# Shaping a minibinder for a bacterial GAF domain

How does a small protein grip a surface where greasy side chains sit beside charged ones? This site on a bacterial GAF domain-containing protein mixes isoleucines and prolines with lysines and glutamates, across a helix, a strand and nearby loops. Covering nonpolar surface is generally favorable, but stripping water from charges has a cost.

Target sequence: MKDKTKLLITLEELLKKDFSLDEKIKEALKLIFEAFEAKNCTFHRADSGDSFLHLVDQIGLPEKIAQIASKIPIGKGMAGICAERKEAVTMCNLQKDESGVARPAAKDTKVEGAVVVPLINKEGKVIATLGIGKSGEYDYSDDEIVSLKKCAQLLMEKLSQ

Starting binder, a helical design of 83 residues: SKEEEIKKRLEEFEDKLVKALRFKIYEPEKFEEALEELLKEVPKDKIPEFLELMLKFVKEGDEEYLERMIKIYEDAVKEYFNQ

Folding the sequences together gives this model.
């Protein structure tokens, strides 16, 4: 289903329930995973020192790969760059950032489509990141990114309570 | 049991492998030391293949390369217990 209106309504209803925060995150990831037809999705939280993102939950990553992504320095990787820049990051945009006159040797690398969006509190601090990925090359549209950001905003409001 | 010991050694190796891969990806200045510790567990004649698989995993992210690195160690451990 490409229309994300049902996802957002269902997510709002889920987040109103008297469930633990961990259960809400788990169920929210299931809804997002299905609605975006994702290969994987991840939710990381920033630690109190703002040095690392810690994996809270995920769907679709092999166990060892999830372990590798379990603790990510701010500024490193898609999630770490997302948190550092305080903005959505796609794999396509990261490749374009390296597009100066001298191009890196990464042009022969197969890269699966991915996007990560930040959860930013009222003080302007990134408290978490939400990521999704697809099989094969995929360039997430502005509408898809907006929809994912809306999901992130709903989750951010519950993390603040 | 022999099976429990092999499983324990596999888990310990996998932890070292994950640690080395995390350093390679996120903190490359710490990678050399972690790699040296990891390679102590890898048969010397398999080290070139192991390193090639590691580079492919870092570049491509395919779980197959990770599984093949683990299998190199697993085969060595099983051979040790059959001597």

All structures and outcomes here are computational predictions, and none has been confirmed by experiment. Each trial mutates the best binder so far, called the incumbent, and is compared with it.

## Trial 1: V18L and R22M

In the binder's first helix, V18 rests against target Q67 and I68, while R22 contacts target I68 and K71 and hydrogen bonds to their backbones. What do V18L and R22M do together?

Predicted binding is much weaker, and no reliable pose emerges. Methionine cannot donate arginine's hydrogen bonds and leucine may crowd the target helix, so either could be responsible.

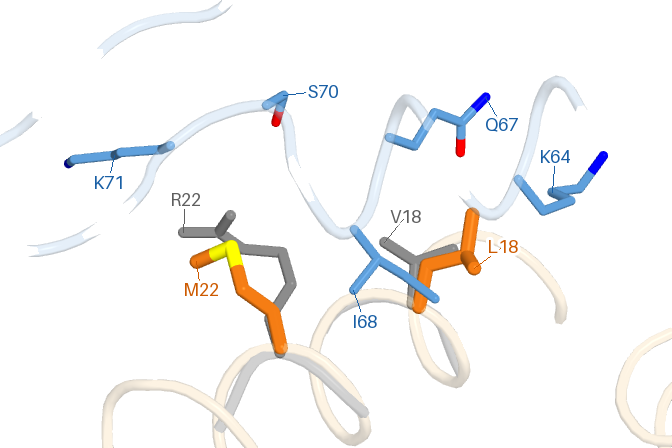
V18L and R22M overlaid on the earlier pose, with old side chains gray, new ones orange and target residues, including Q67, I68 and K71, blue. Each close-up shows one of several predicted models, with close polar atoms joined by dashes; the text follows the consensus of the predictions, so the two can differ.

## Trial 2: E14R

Binder E14, also in helix 1, lies against target K64 and forms a salt bridge with it. What happens when E14R reverses the charge?

The modelled interaction gets far weaker, leaving the binder's placement uncertain. The likely cause is repulsion between arginine and the target lysine.

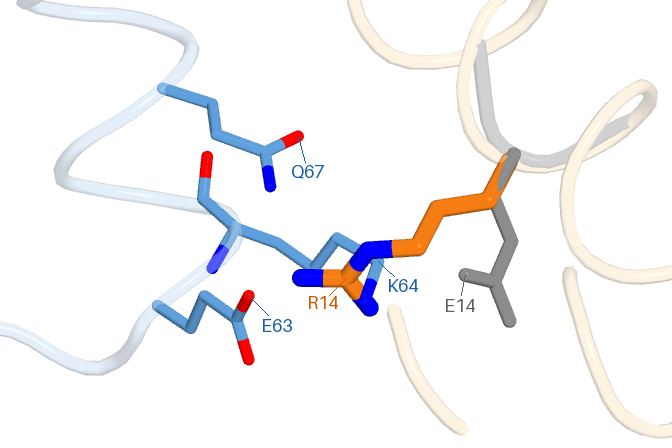
E14R overlaid on the earlier pose beside target E63, K64 and Q67.

## Trial 3: E14M and E36K

What if E14M makes that partner of target K64 neutral, while E36K changes a helix 2 residue with no lasting target contact?

Predicted affinity is lower, and the pose is unresolved. Losing the salt bridge is a plausible cause, though E36K may contribute.

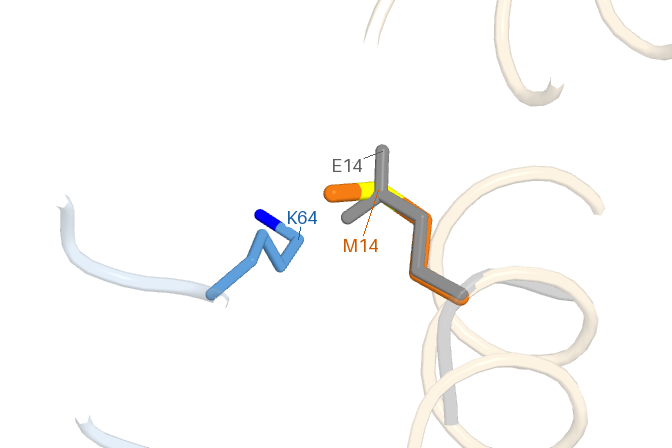
E14M overlaid on the earlier pose beside target K64.

## Trial 4: R22M and F57L

Binder F57, in helix 3, covers target I65 and I68. How does F57L fare alongside R22M, which replaces the arginine bonded to the target backbone?

The pair makes predicted binding much weaker, with no dependable pose. Lost hydrogen bonds and reduced nonpolar coverage could both matter. The starting design remains the incumbent.

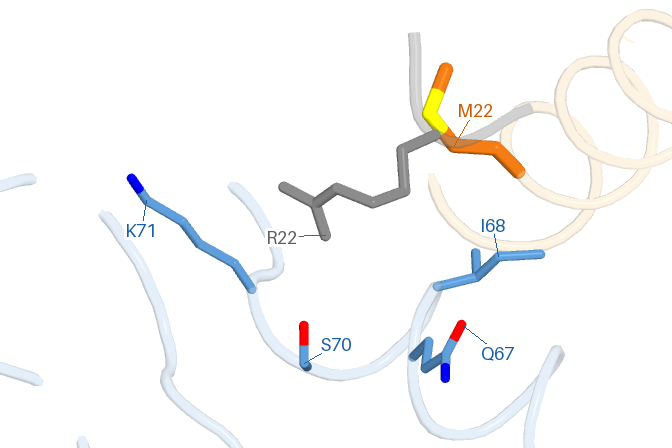
R22M near target Q67, I68, S70 and K71.

## Trial 5: L21M and D62Y

Binder L21 touches target I68 from helix 1, while binder D62 sits in a loop without a regular target partner. What follows from L21M and D62Y?

Predicted binding is stronger, and both mutations enter the incumbent. M21 still meets target I68, and Y62 makes no consistent contact. Binder E63 gains a hydrogen bond to the backbone of target K64, while binder R22 loses its bond to target I68 and binder L66 eases away from target K64. Flexible methionine may let the interface settle differently, but neither mutation can be credited alone.

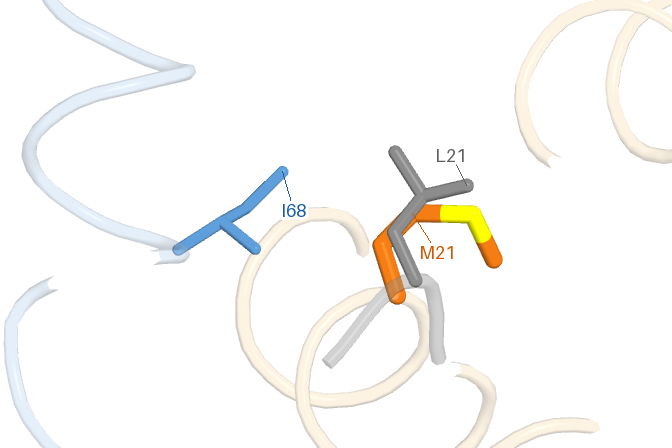
L21M beside target I68.

## Trial 6: V58L and L66R

Binder V58, in helix 3, has no stable target contact, and L66, in helix 4, only grazes target K64, I65 and I68. What do V58L and L66R bring?

Predicted affinity is far lower, and the complex has no trustworthy pose. Arginine probably sits poorly beside a lysine and two isoleucines, although V58L could also disturb the binder's own packing.

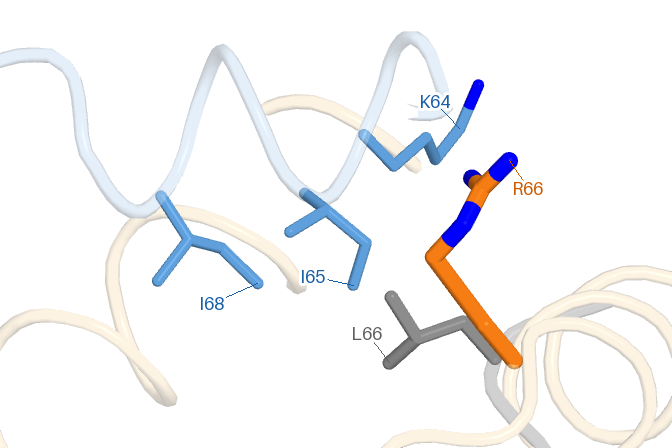
L66R overlaid on the earlier pose near target K64, I65 and I68.

## Trial 7: D15N and L66I

What if that lightly touching leucine changes through L66I, together with D15N at a helix 1 position lacking steady target contact?

The modelled interaction gets weaker. I66 skims the same target residues, and N15 brushes target Q67. Binder R22 regains its bond to the target I68 backbone, while binder E63 loses its bond to that of target K64. This exchange may be unfavorable, but the contacts give no clear explanation.

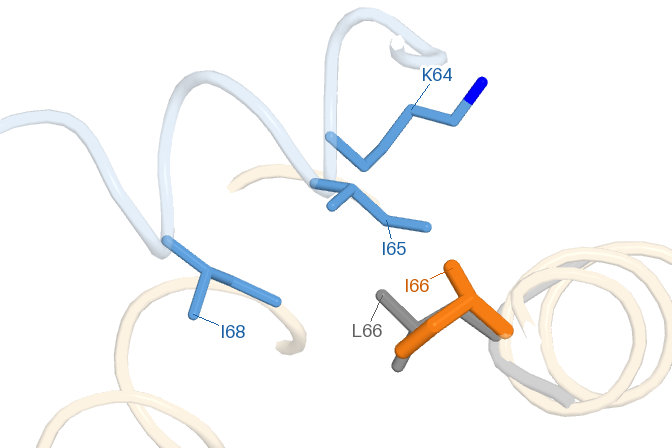
L66I near target K64, I65 and I68, with the old binder overlaid on the new pose.

## Trial 8: E11K and E67D

Neither binder E11, in helix 1, nor binder E67, in helix 4, consistently reaches the target. What is the effect of E11K and E67D?

Predicted affinity is higher, and this design becomes the incumbent. K11 just reaches target Q67, while D67 forms a salt bridge with target K64. That lysine also gains a bridge to binder E63 and packing from binder L66, but loses its bridge to binder E14. Closer engagement by helix 4 may explain the gain, though the two mutations are not separated.

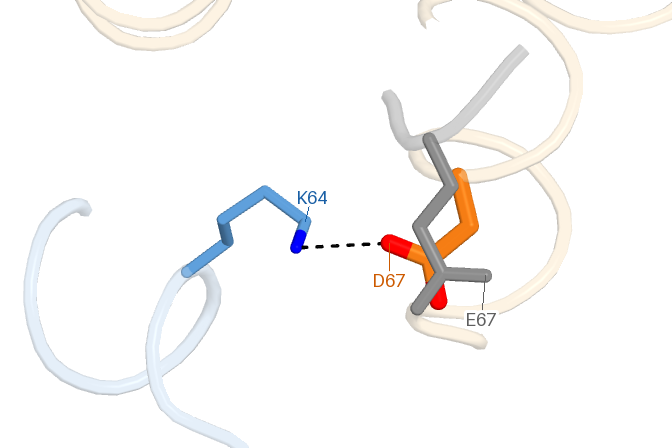
E67D beside target K64.

## Trial 9: D67K

Binder D67 now pairs with target K64. How does the design respond to D67K?

Predicted binding becomes much weaker, without a settled pose. Replacing a salt bridge with neighboring positive charges is the probable reason.

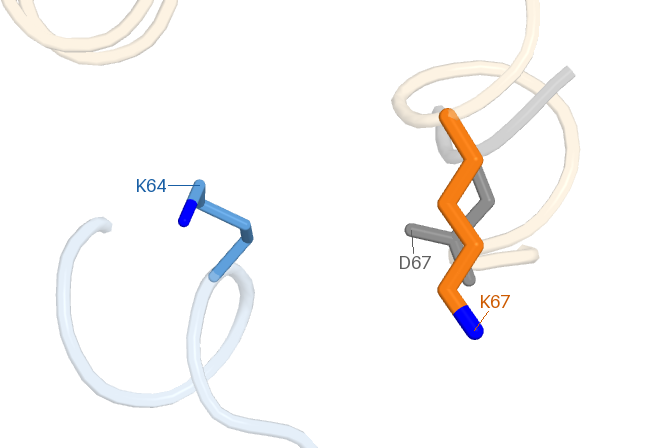
D67K beside target K64.

## Trial 10: Y26L and E63K

Binder Y26, in helix 1, spans target I68, I72, P73 and K76. Binder E63, in helix 4, lies against target P62, K64 and I65, holding the lysine by a salt bridge and a backbone hydrogen bond. What comes of Y26L and E63K?

The modelled interaction gets far weaker, and no convincing arrangement appears. Leucine lacks the broad ring and lysine probably repels target K64, so either change could be costly.

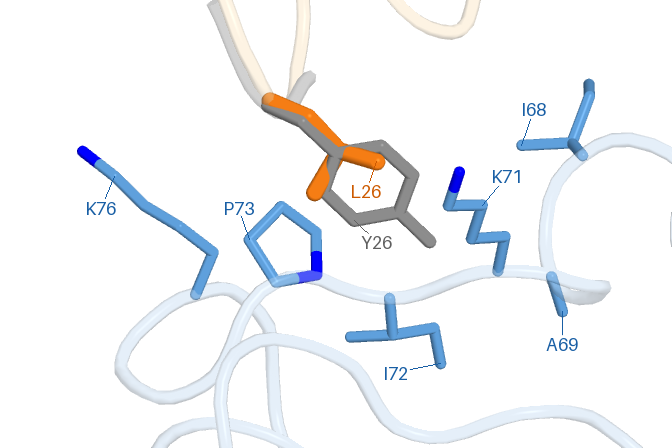
Y26L overlaid on the earlier pose near target I68, I72, P73 and K76.

## Trial 11: F57W

What happens when F57W enlarges the ring that rests on target I65 and I68?

Predicted affinity is much lower. W57 keeps contact with target I68 but loses target I65, suggesting that the larger ring cannot seat itself against both.

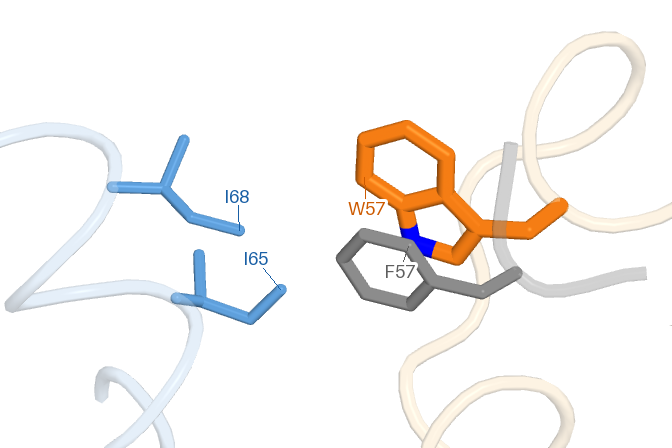
F57W beside target I65 and I68.

## Trial 12: R22Y

In the incumbent, R22 leans on target K71 and hydrogen bonds to its backbone. What does R22Y do?

It makes predicted binding far weaker and leaves the pose in doubt. Tyrosine can donate a hydrogen bond, but its long, rigid side chain may misplace the donor or crowd the target.

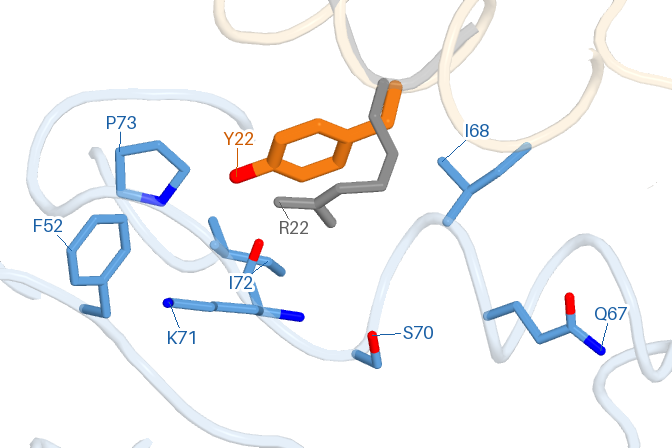
R22Y overlaid on the earlier pose near target F52, I68, K71 and P73.

## Trial 13: R22H

And if R22H puts histidine in place of that same partner of target K71?

The modelled interaction gets stronger, and R22H is carried forward. H22 hydrogen bonds to the backbone of target I68 instead of K71, and binder E27, in a loop, now touches target P73. A compact donor seems to fit here better than arginine or tyrosine.

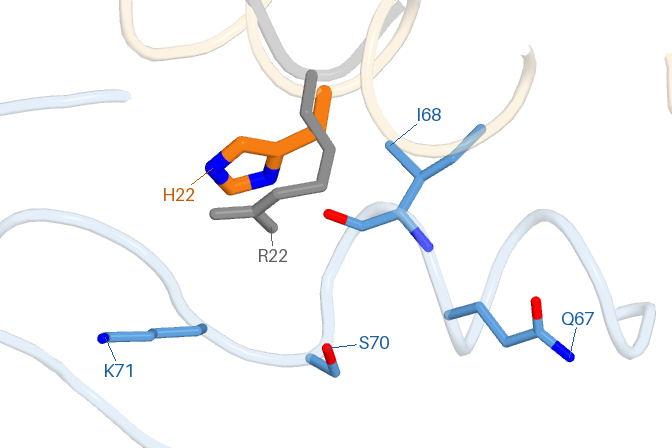
R22H near target Q67, I68, S70 and K71.

## Trial 14: V18D and E63D

Binder V18 nestles against target K64, Q67 and I68. Binder E63 bonds to the backbones of target E63 and K64 and pairs with the lysine's charge. How do V18D and E63D fare?

Predicted affinity is far lower, with no reliable placement. V18D probably buries a charge against target I68, while E63D may leave the acid too short to reach its partners.

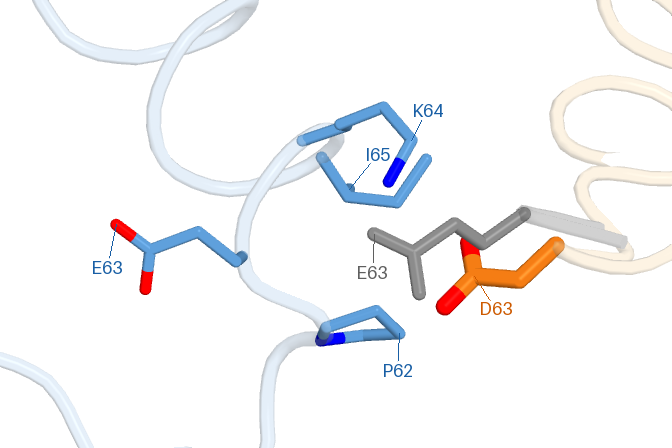
Binder E63D overlaid on the earlier pose near target P62, E63, K64 and I65.

## Trial 15: F57M and D67E

What if F57M replaces the ring over target I65 and I68, while D67E lengthens the acid paired with target K64?

Predicted binding is much weaker, and the pose is uncertain. Earlier incumbents tolerate glutamate at binder position 67, so suspicion falls on the lost ring, though this trial does not isolate it.

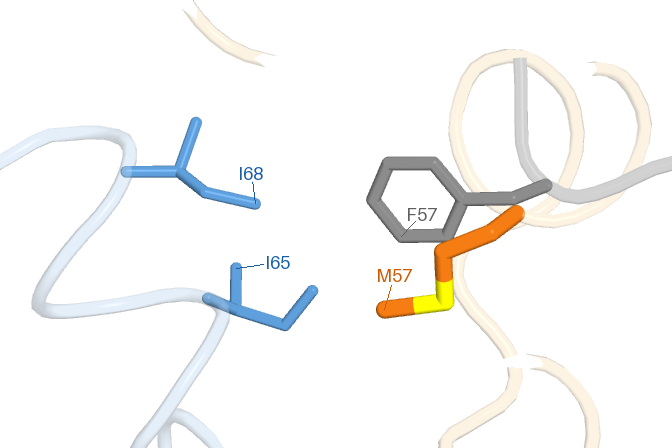
F57M overlaid on the earlier pose beside target I65 and I68.

## Trial 16: F57I

How does F57I alone, which offers target I65 and I68 a branched side chain instead of a ring, change things?

The modelled interaction gets much weaker, and no clear pose forms. Hydrophobicity alone appears insufficient, and phenylalanine's size and flat shape probably matter.

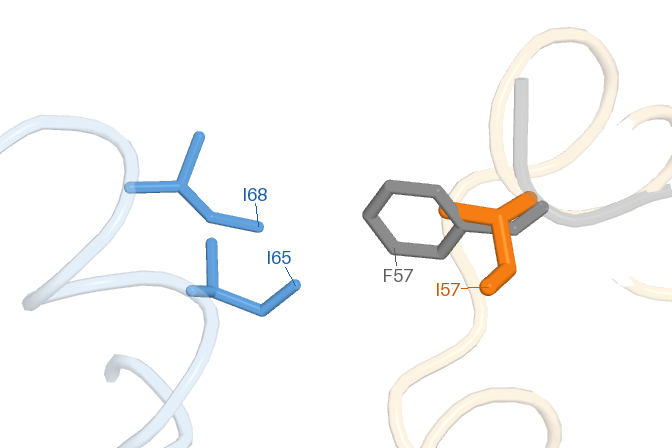
F57I overlaid on the earlier pose beside target I65 and I68.

## Trial 17: E63L and D67S

Binder E63 and D67 both form salt bridges with target K64. What happens when E63L and D67S make them neutral?

Predicted affinity is much lower. L63 touches only target P62, and S67 has no lasting contact. Binder E14 recovers its bridge to target K64 and binder H22 gains a bond to the target K71 backbone, but these apparently cannot replace the lost helix 4 contacts.

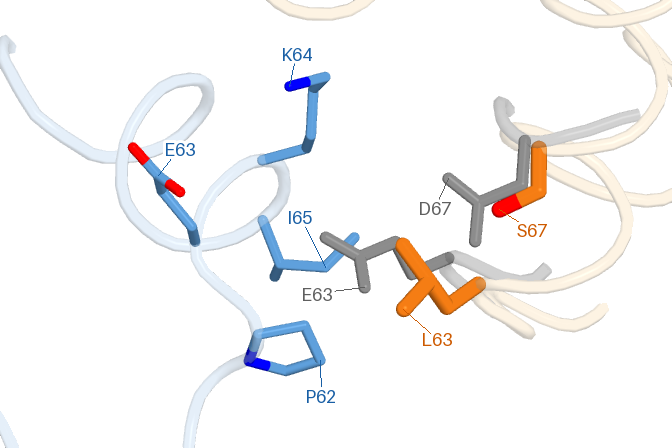
Binder E63L and D67S near target P62, E63, K64 and I65.

## Which design comes out best?

The incumbent from trial 13 does. It carries E11K, L21M, R22H, D62Y and E67D, its interface is confidently modelled, and its predicted binding is far stronger than the starting design's.

Final sequence: SKEEEIKKRLKEFEDKLVKAMHFKIYEPEKFEEALEELLKEVPKDKIPEFLELMLKFVKEGYEEYLDRMIKIYEDAVKEYFNQ

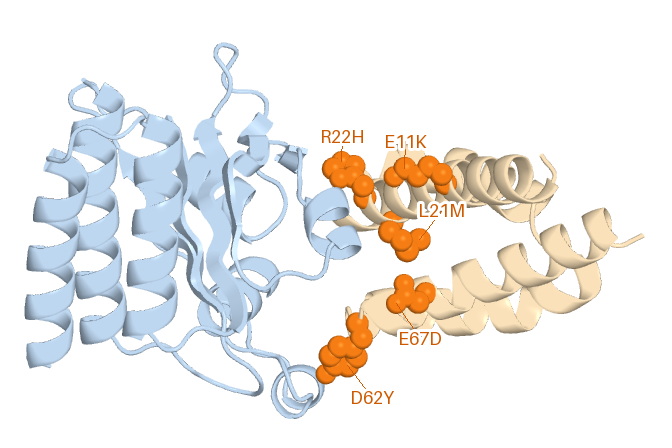
The whole final complex, with the target pale blue, the binder pale orange and side chains that differ from the start as orange spheres.

## What does this target want from a binder?

The predictions favor a fitted nonpolar cover for target I68, supplied by binder V18, M21, Y26 and F57. The tyrosine extends over target I72 and P73, and the phenylalanine also reaches target I65. At binder position 22, they favor histidine, a compact hydrogen bond donor to the target backbone.

They also favor acids around target K64. Binder E63 holds both its backbone and its charge, binder D67 adds a salt bridge, and binder E14, L66 and I70 flank the lysine.

The models argue against positive charge at binder positions 14 and 67, tyrosine at 22, and tryptophan or isoleucine at 57. Less directly, paired mutations suggest avoiding charge at binder position 18, arginine at 66, loss of the ring at 26, and shortening, neutralizing or reversing the glutamate at 63.